Student: The target is a Rhodobacterales protein of the polyketide cyclase / dehydrase and lipid transport family.

Its sequence: MNFTGKEDIEKPIDEVFAAVTDHESFEKQVLRRGYEISRTDALAAPGVGMAWKMRFPIRGQMRDLTARVATYERPEVVALDITIGGLDAVVKIDLIELSKMRTRMSLDIELMPRTITARVLVQSLRLRRASLTQGLRRRMADFALQVEGRAAPTA

The starting 65-residue minibinder: PNLEGMTKFEKIAYHVREFLGGNAGTREGLKLYRRLLEAVRDTATTDDDREEWDVFKQVIEELLQ

A model of the two together, with the target as the first chain:
């Protein structure tokens, strides 16, 4: 099961890649919400093999999530392998330079359930596919505004 | 909770209730889970997956009795 979105961002590709790969900002947001996140790799610089362990609530139940950078090709591609229980996911971001000041960001989320429980979960998400896709694209649009130096839209 | 002391039936019932959350223990919630379980039956292509699917099916049907 895949979710996709595209967003054009009025910034150079290197600035967009820097924003997409700004793991410190992401880590701060997780901690600000009171959840747990820590690095699980010992790399001195960002790249393939960079990894995290997170613990946060899904539907009121605390879940462990692991994430690992699988692809890191500055300034065009970053991909993460994610595991939550019996569910695997791949998040891939591709950047295309449209001009010196314009970048296309494409996002692809693939869900790969392994266990029966995870397959039932993904099946339940199919009932909400349109809503989840719209929510994803709205978050991408908000991210684009933030990268462009605009305030995120409220509500 | 400690799953080591649970039977296989109890472990699966626990996972079903965790999935249902606020719908846990309702007949309508259990019927929804059964419908979703049937919808993924054809994804169980290995012998291990088929056996696991069958056990989940047995558990949900017993909970609905």
């Amino acid at each position: 099961m895949n979710f996709t979105g595209k967003e054009d961002i009025e910034k150079p590709i290197d600035e967009v890649f820097a924003a997409v790969t700004d793991h410190e900002s992401f880590e701060k947001q997780v901690l600000r919400r009171g959840y747990e996140i820590s690095r699980t790799d010992a790399l001195a610089a960002p790249g393939v093999g960079m990894a995290w362990k997170m613990r946060f609530p899904i539907r009121g139940q605390m879940r462990d999530l692991t994430a690992r950078v699988a692809t890191y090709e500055r300034p065009e591609v970053v991909a993460l392998d994610i595991t939550i229980g019996g569910l695997d996911a791949v998040v891939k971001i591709d950047l295309i330079e449209l001009s010196k000041m314009r970048t296309r960001m494409s996002l692809d989320i693939e869900l790969m359930p392994r266990t029966i429980t995870a397959r039932v979960l993904v099946q339940s998400l199919r009932l909400r596919r349109a809503s989840l896709t719209q929510g994803l694209r709205r978050r991408m649009a908000d991210f684009a505004l933030q990268v462009e130096g605009r305030a995120a839209p409220t509500a | 909770p400690n799953l080591e002391g649970m039977t296989k039936f109890e472990k699966i019932a626990y996972h079903v209730r965790e999935f249902l959350g606020g719908n846990a223990g309702t007949r309508e919630g259990l019927k929804l889970y059964r419908r979703l379980l049937e919808a993924v039956r054809d994804t169980a292509t290995t012998d291990d997956d088929r056996e696991e699917w069958d056990v989940f099916k047995q558990v949900i049907e017993e909970l609905l009795q």

Where do they meet?

Tutor: The binder's three helices face a target helix running through Ile116, Arg119, Val120, Gln123 and Ser124, with Arg59 on a nearby loop and Gln61 on a strand. All structures and effects on binding here are computed, not measured.

Student: Binder Leu36, in helix 2, rests against target Val120, Gln123 and Ser124, and Asp49, in helix 3, forms a salt bridge with target Arg119. Does Leu36Glu/Asp49Glu make the association less stable?

Tutor: Yes, it is predicted to be far less stable, with no reliable placement of the binder. Burying a charge beside target Val120 may be costly, though either swap could be responsible.

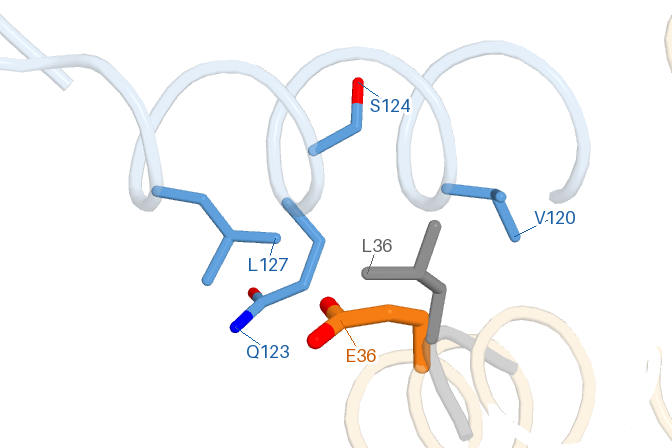
Leu36Glu overlaid on the earlier pose, with the old side chain gray, the new one orange, and target Val120, Gln123, Ser124 and Leu127 blue. The close-ups each come from a single predicted structure, whose polar contacts are dashed; only those that persist from model to model count as bonds in the text.

Student: Binder Gly21, in helix 1, has no consistent target contact. Would you expect Gly21Ala to loosen the hold?

Tutor: Yes, the predicted hold loosens greatly. No dependable binding pose emerges, and the contacts don't explain why.

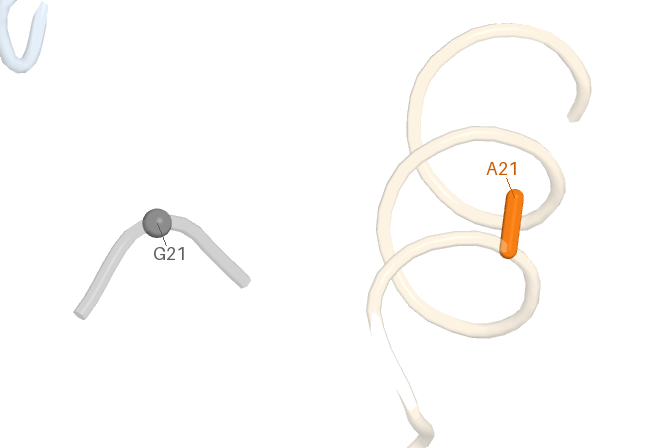
Gly21Ala overlaid on the earlier pose, with no target residue close enough to draw.

Student: Binder Phe19, in helix 1, lies against target Val120, Leu121 and Ser124, while Arg35, in helix 2, has no regular partner. Is Phe19Tyr/Arg35Tyr predicted to be the better binder?

Tutor: No, predicted far worse. Tyr19 keeps only target Leu121, and Tyr35 gains nothing. The added hydroxyl at 19 may suit that greasy patch poorly.

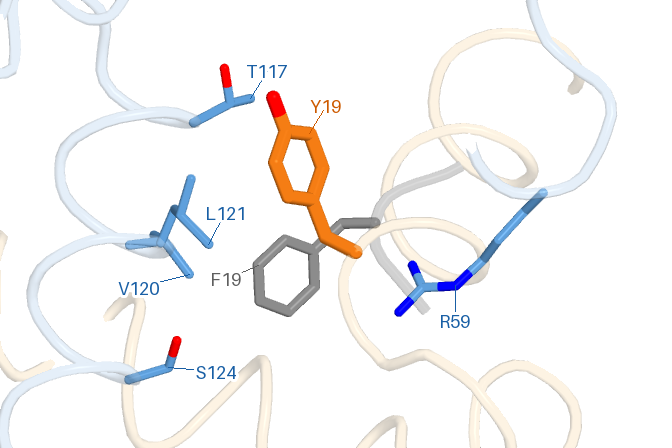
Phe19Tyr beside target Arg59, Thr117, Val120, Leu121 and Ser124.

Student: Binder Phe56, in helix 3, leans on target Ile116. Does Phe56Ala make the association less stable?

Tutor: No, the modelled association becomes more stable, so this variant becomes the template, the design that further swaps build on. Ala56 leaves the interface and binder Ala39 loses target Gln123, but binder Glu52 now meets target Thr115 and hydrogen-bonds to the Ile116 backbone. Removing the ring perhaps lets helix 3 settle differently.

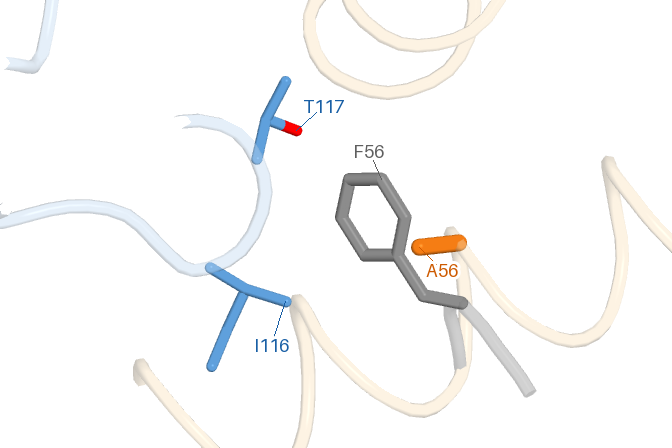
Phe56Ala beside target Ile116 and Thr117.

Student: In this template, the Gly21 backbone hydrogen-bonds to target Arg59, which binder Gly22 just grazes. Would you expect Gly21Glu/Gly22Gln to loosen the hold?

Tutor: Yes, it is predicted to loosen sharply. Both new residues only skim Arg59, and the hydrogen bond is gone. Replacing both glycines may distort the end of helix 1.

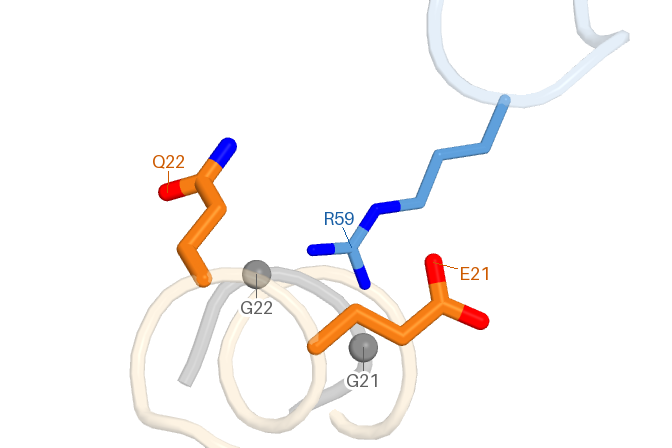
Gly21Glu/Gly22Gln beside target Arg59.

Student: Binder Gly21 has that bond to Arg59, and Trp53, in helix 3, covers target Ile116. Is Gly21Tyr/Trp53Ser predicted to bind better?

Tutor: No, predicted far worse, with no trustworthy pose. A small, polar serine probably cannot shield Ile116 as tryptophan does, though the two swaps aren't separated here.

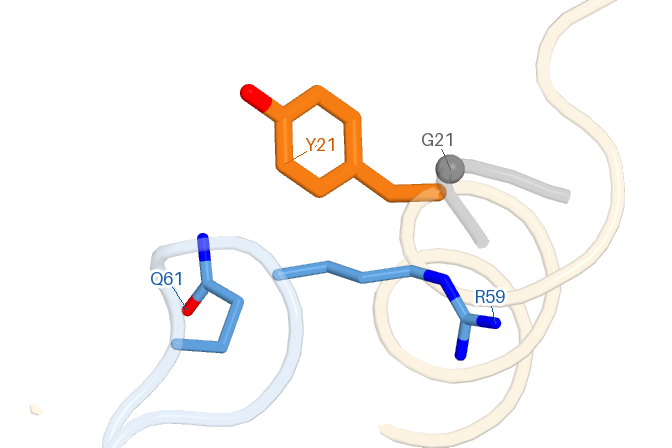
Gly21Tyr beside target Arg59 and Gln61.

Student: In binder helix 2, Leu32 brushes target Leu127, and Val40 sits against target Arg119 and Gln123. Does Leu32Val/Val40Ala destabilize the association?

Tutor: Yes, computed stability falls steeply, and the binder's position becomes uncertain. Both swaps shorten hydrophobic side chains, which may leave gaps against the target helix.

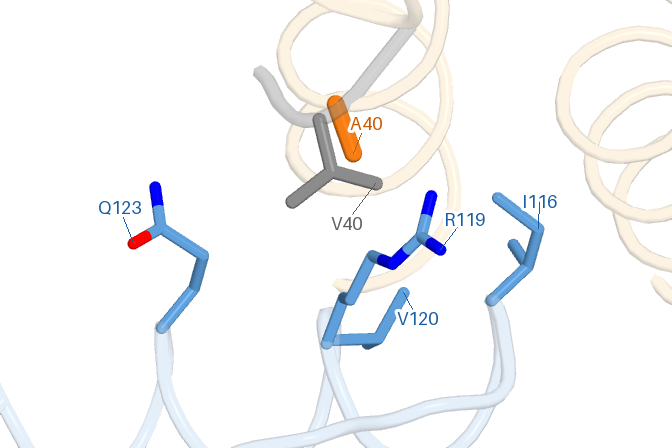
Val40Ala overlaid on the earlier pose, beside target Ile116, Arg119, Val120 and Gln123.

Student: Binder Phe9, in helix 1, makes no lasting target contact, while Gly21 bonds to target Arg59. Would you expect Phe9Arg/Gly21Tyr to loosen the hold?

Tutor: No, the predicted hold tightens, and both swaps join the template. Arg9 stays off the target, and Tyr21 only grazes Arg59. Binder Leu32 now settles against target Leu127, while binder Leu36 loses Val120. That suggests a shift in seating, but neither swap can be credited alone.

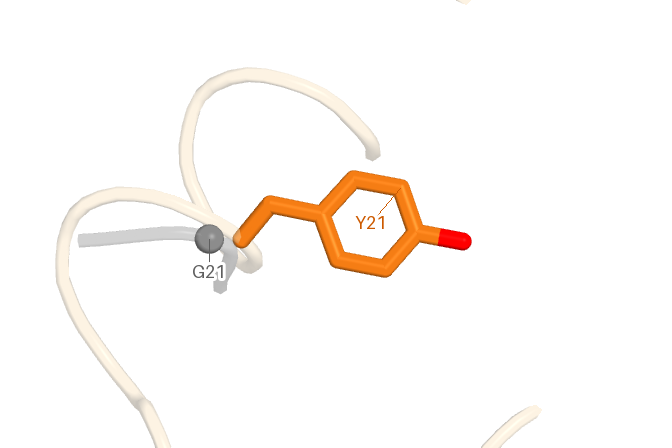
Gly21Tyr, with no target residue close enough to draw.

Student: Binder Asp49 pairs with target Arg119. Binder Glu52 touches target Thr115 and Ile116 and hydrogen-bonds to the backbone of Ile116 and Thr117. Is Asp49Gln/Glu52Tyr predicted to be the better binder?

Tutor: No, predicted worse. Gln49 only brushes Ile116 and Arg119, and Tyr52 lies against Ile116 and Thr117 without those bonds, although binder Tyr21 gains target Gln61. The acids probably suit the arginine's charge and the exposed backbone amides where the target helix begins.

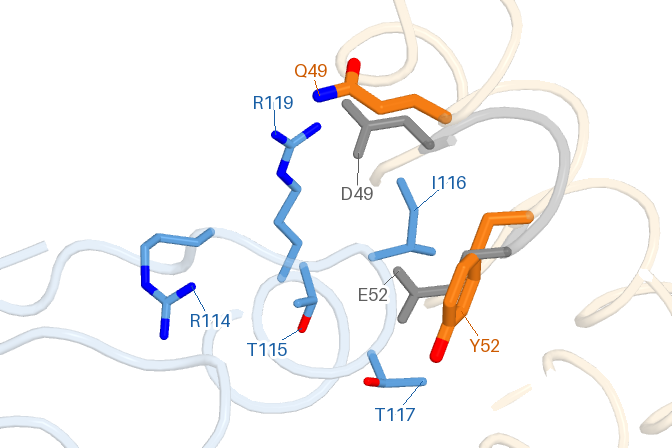
Asp49Gln/Glu52Tyr beside target Arg114, Thr115, Ile116, Thr117 and Arg119.

Student: Binder Glu18, in helix 1, now scarcely reaches target Gln61. Does Glu18Asp make the association less stable?

Tutor: No, predicted stability is about the same, so the template keeps Glu18. Asp18 hydrogen-bonds to Gln61 and forms a salt bridge with target Arg63, while binder Tyr21 and Leu36 gain target Gln61 and Val120 respectively. The new polar bonds may only repay the cost of displacing water.

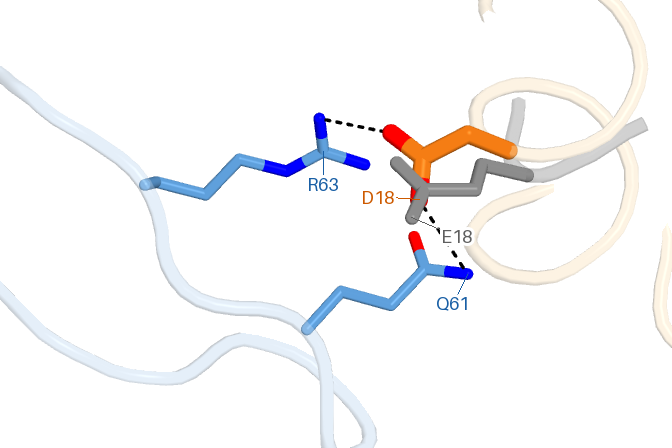
Glu18Asp beside target Gln61 and Arg63.

Student: Binder Leu36 contacts target Gln123 and Ser124, and Glu52 still grips the start of the target helix. Would you expect Leu36Pro/Glu52Asp to loosen the hold?

Tutor: Yes, the modelled hold loosens drastically, leaving no clear pose. Proline may disrupt helix 2, and aspartate may be too short to reach the target backbone.

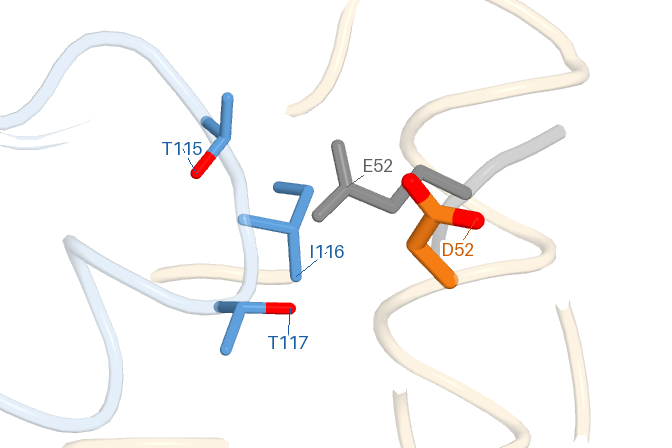
Glu52Asp beside target Thr115, Ile116 and Thr117.

Student: Binder Tyr33, in helix 2, presses on target Val120 and hydrogen-bonds to Ser124, while binder Ala56 has no steady partner. Is Tyr33His/Ala56Phe predicted to bind better?

Tutor: Yes, predicted better, and it becomes the template. His33 only skims Val120, while the restored Phe56 lies on target Thr117 and Val120 instead of Ile116. Binder Asp49 gains target Ile116, and Glu52 adds a hydrogen bond to target Thr117. Since removing Phe56 helps in the starting design, its value seems to depend on context. Perhaps the smaller histidine makes room for it.

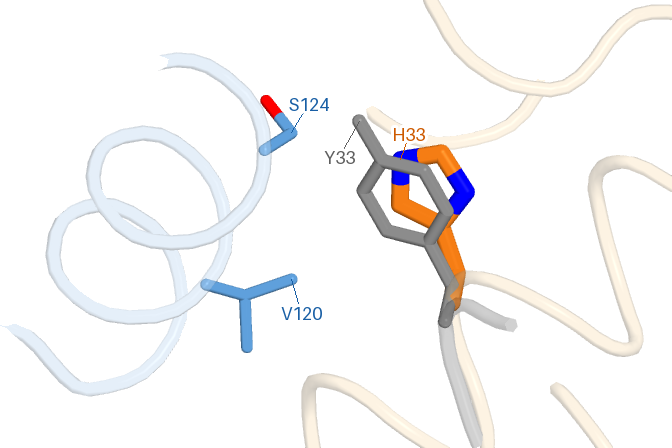
Tyr33His beside target Val120 and Ser124.

Student: Binder Leu36 meets target Gln123 and Ser124, and binder Val40 meets Arg119 and Gln123. Does Leu36Val/Val40Trp make the association less stable?

Tutor: Yes, far less stable in the prediction, with no convincing pose. Valine may underfill one spot while tryptophan overcrowds the other.

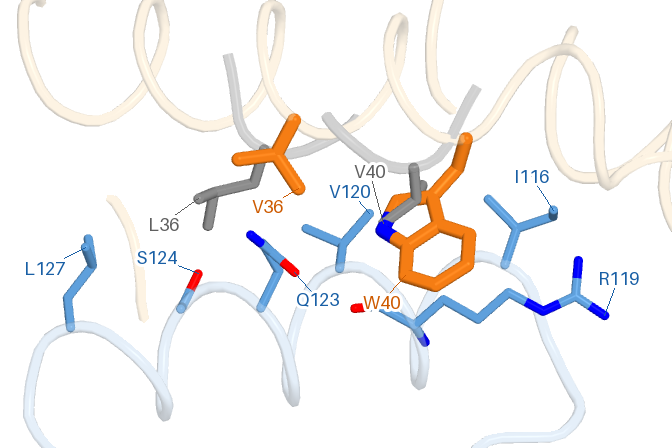
Leu36Val/Val40Trp beside target Ile116, Arg119, Val120, Gln123, Ser124 and Leu127.

Student: Binder Phe19 now covers target Thr117, Val120 and Leu121, and binder Glu52 bonds to Ile116 and Thr117. Would you expect Phe19His/Glu52Met to loosen the hold?

Tutor: Yes, a much looser hold is expected. His19 retains only Thr117, and Met52 only Ile116. Lost hydrophobic cover and lost hydrogen bonds probably both contribute.

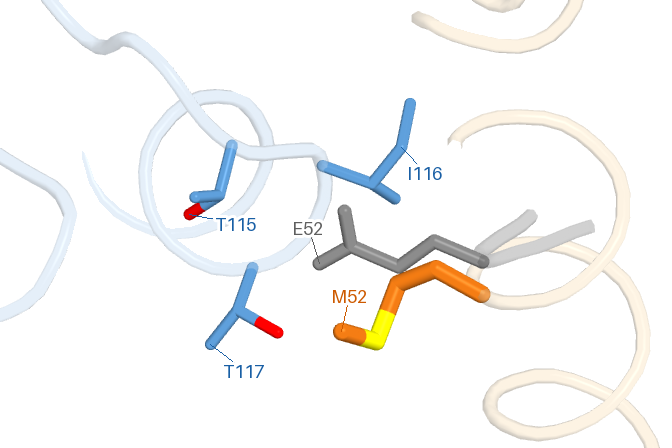
Glu52Met beside target Thr115, Ile116 and Thr117.

Student: With binder Phe19 on that same patch and Leu32 against target Leu127, is Phe19Ser/Leu32Ile predicted to be the better binder?

Tutor: No, predicted worse. Ser19 hardly reaches target Thr117, Ile32 only grazes Leu127, and binder Gly22 loses its backbone hydrogen bond to target Arg59. Thinner hydrophobic packing is the likely cause.

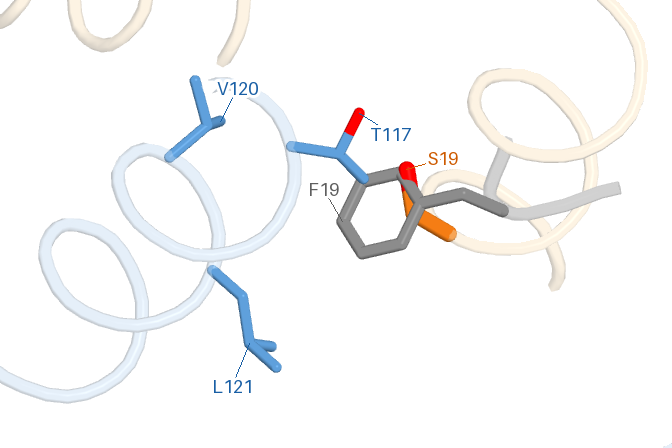
Phe19Ser beside target Thr117, Val120 and Leu121.

Student: Binder Val16, in helix 1, brushes target Thr117, and Trp53 rests on target Ile116. Does Val16Ile/Trp53Tyr destabilize the association?

Tutor: No, computed stability is about the same, and the template stays. Both new residues keep the old contacts, though binder Gly22 loses its bond to target Arg59. Another aromatic ring seems able to cover Ile116.

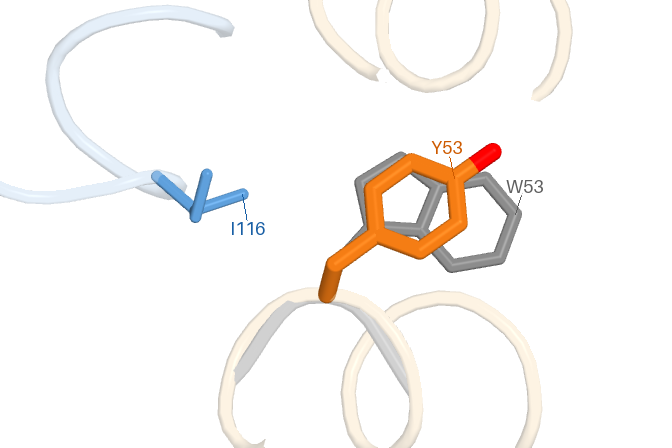
Trp53Tyr beside target Ile116.

Student: In binder helix 1, Tyr21 lightly touches target Arg59 and Gln61, and Asn23 skims target Arg59 and Leu121. Would you expect Tyr21Ala/Asn23Tyr to loosen the hold?

Tutor: No, the predicted hold is essentially unchanged, and neither swap is kept. Tyr23 lies against Arg59 and Leu121, while Ala21 just brushes Gln61. The swaps may offset each other, or both may matter little here.

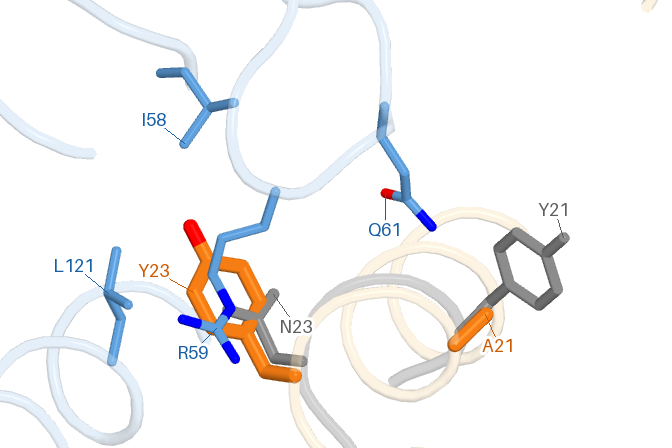
Tyr21Ala/Asn23Tyr beside target Ile58, Arg59, Gln61 and Leu121.

Student: Which design ranks best overall?

Tutor: The template carrying Phe9Arg/Gly21Tyr/Tyr33His, with Phe56 restored. It is predicted to bind far better than the start, with a confidently modelled interface.

Its sequence: PNLEGMTKREKIAYHVREFLYGNAGTREGLKLHRRLLEAVRDTATTDDDREEWDVFKQVIEELLQ

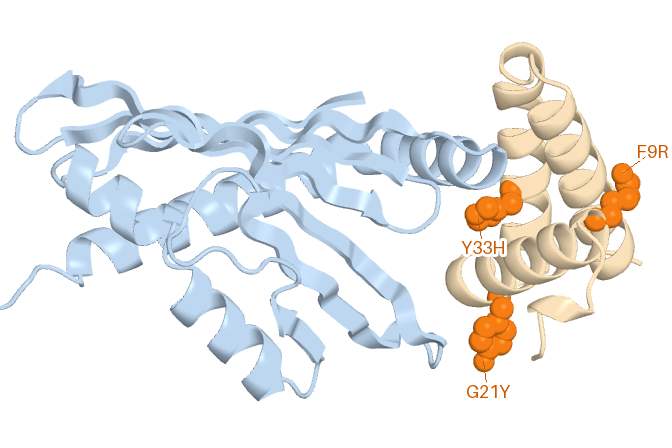
The whole final complex, target pale blue and binder pale orange, with side chains that differ from the start as orange spheres.

Student: What does this target want from a binder?

Tutor: The predictions favor well-fitted hydrophobic side chains along the target helix. Binder Phe19 covers target Thr117, Val120 and Leu121, while binder Leu32, Leu36 and Val40 line the stretch from target Leu127 back to Arg119. An aromatic ring at binder position 53 suits target Ile116, and binder Phe56 is favored together with His33. The predictions also favor two binder acids: Asp49 for target Arg119, and Glu52 for the backbone at the start of the target helix.

They argue against charge or proline at binder position 36, resizing the helix 2 contacts at 32, 36 and 40, more polar residues at 19, serine at 53, losing the acids, and replacing glycines 21 and 22 together. These warnings rest on paired swaps, so individual blame is uncertain. Position 21 depends on its surroundings, and extra contacts at the rim need not improve predicted binding.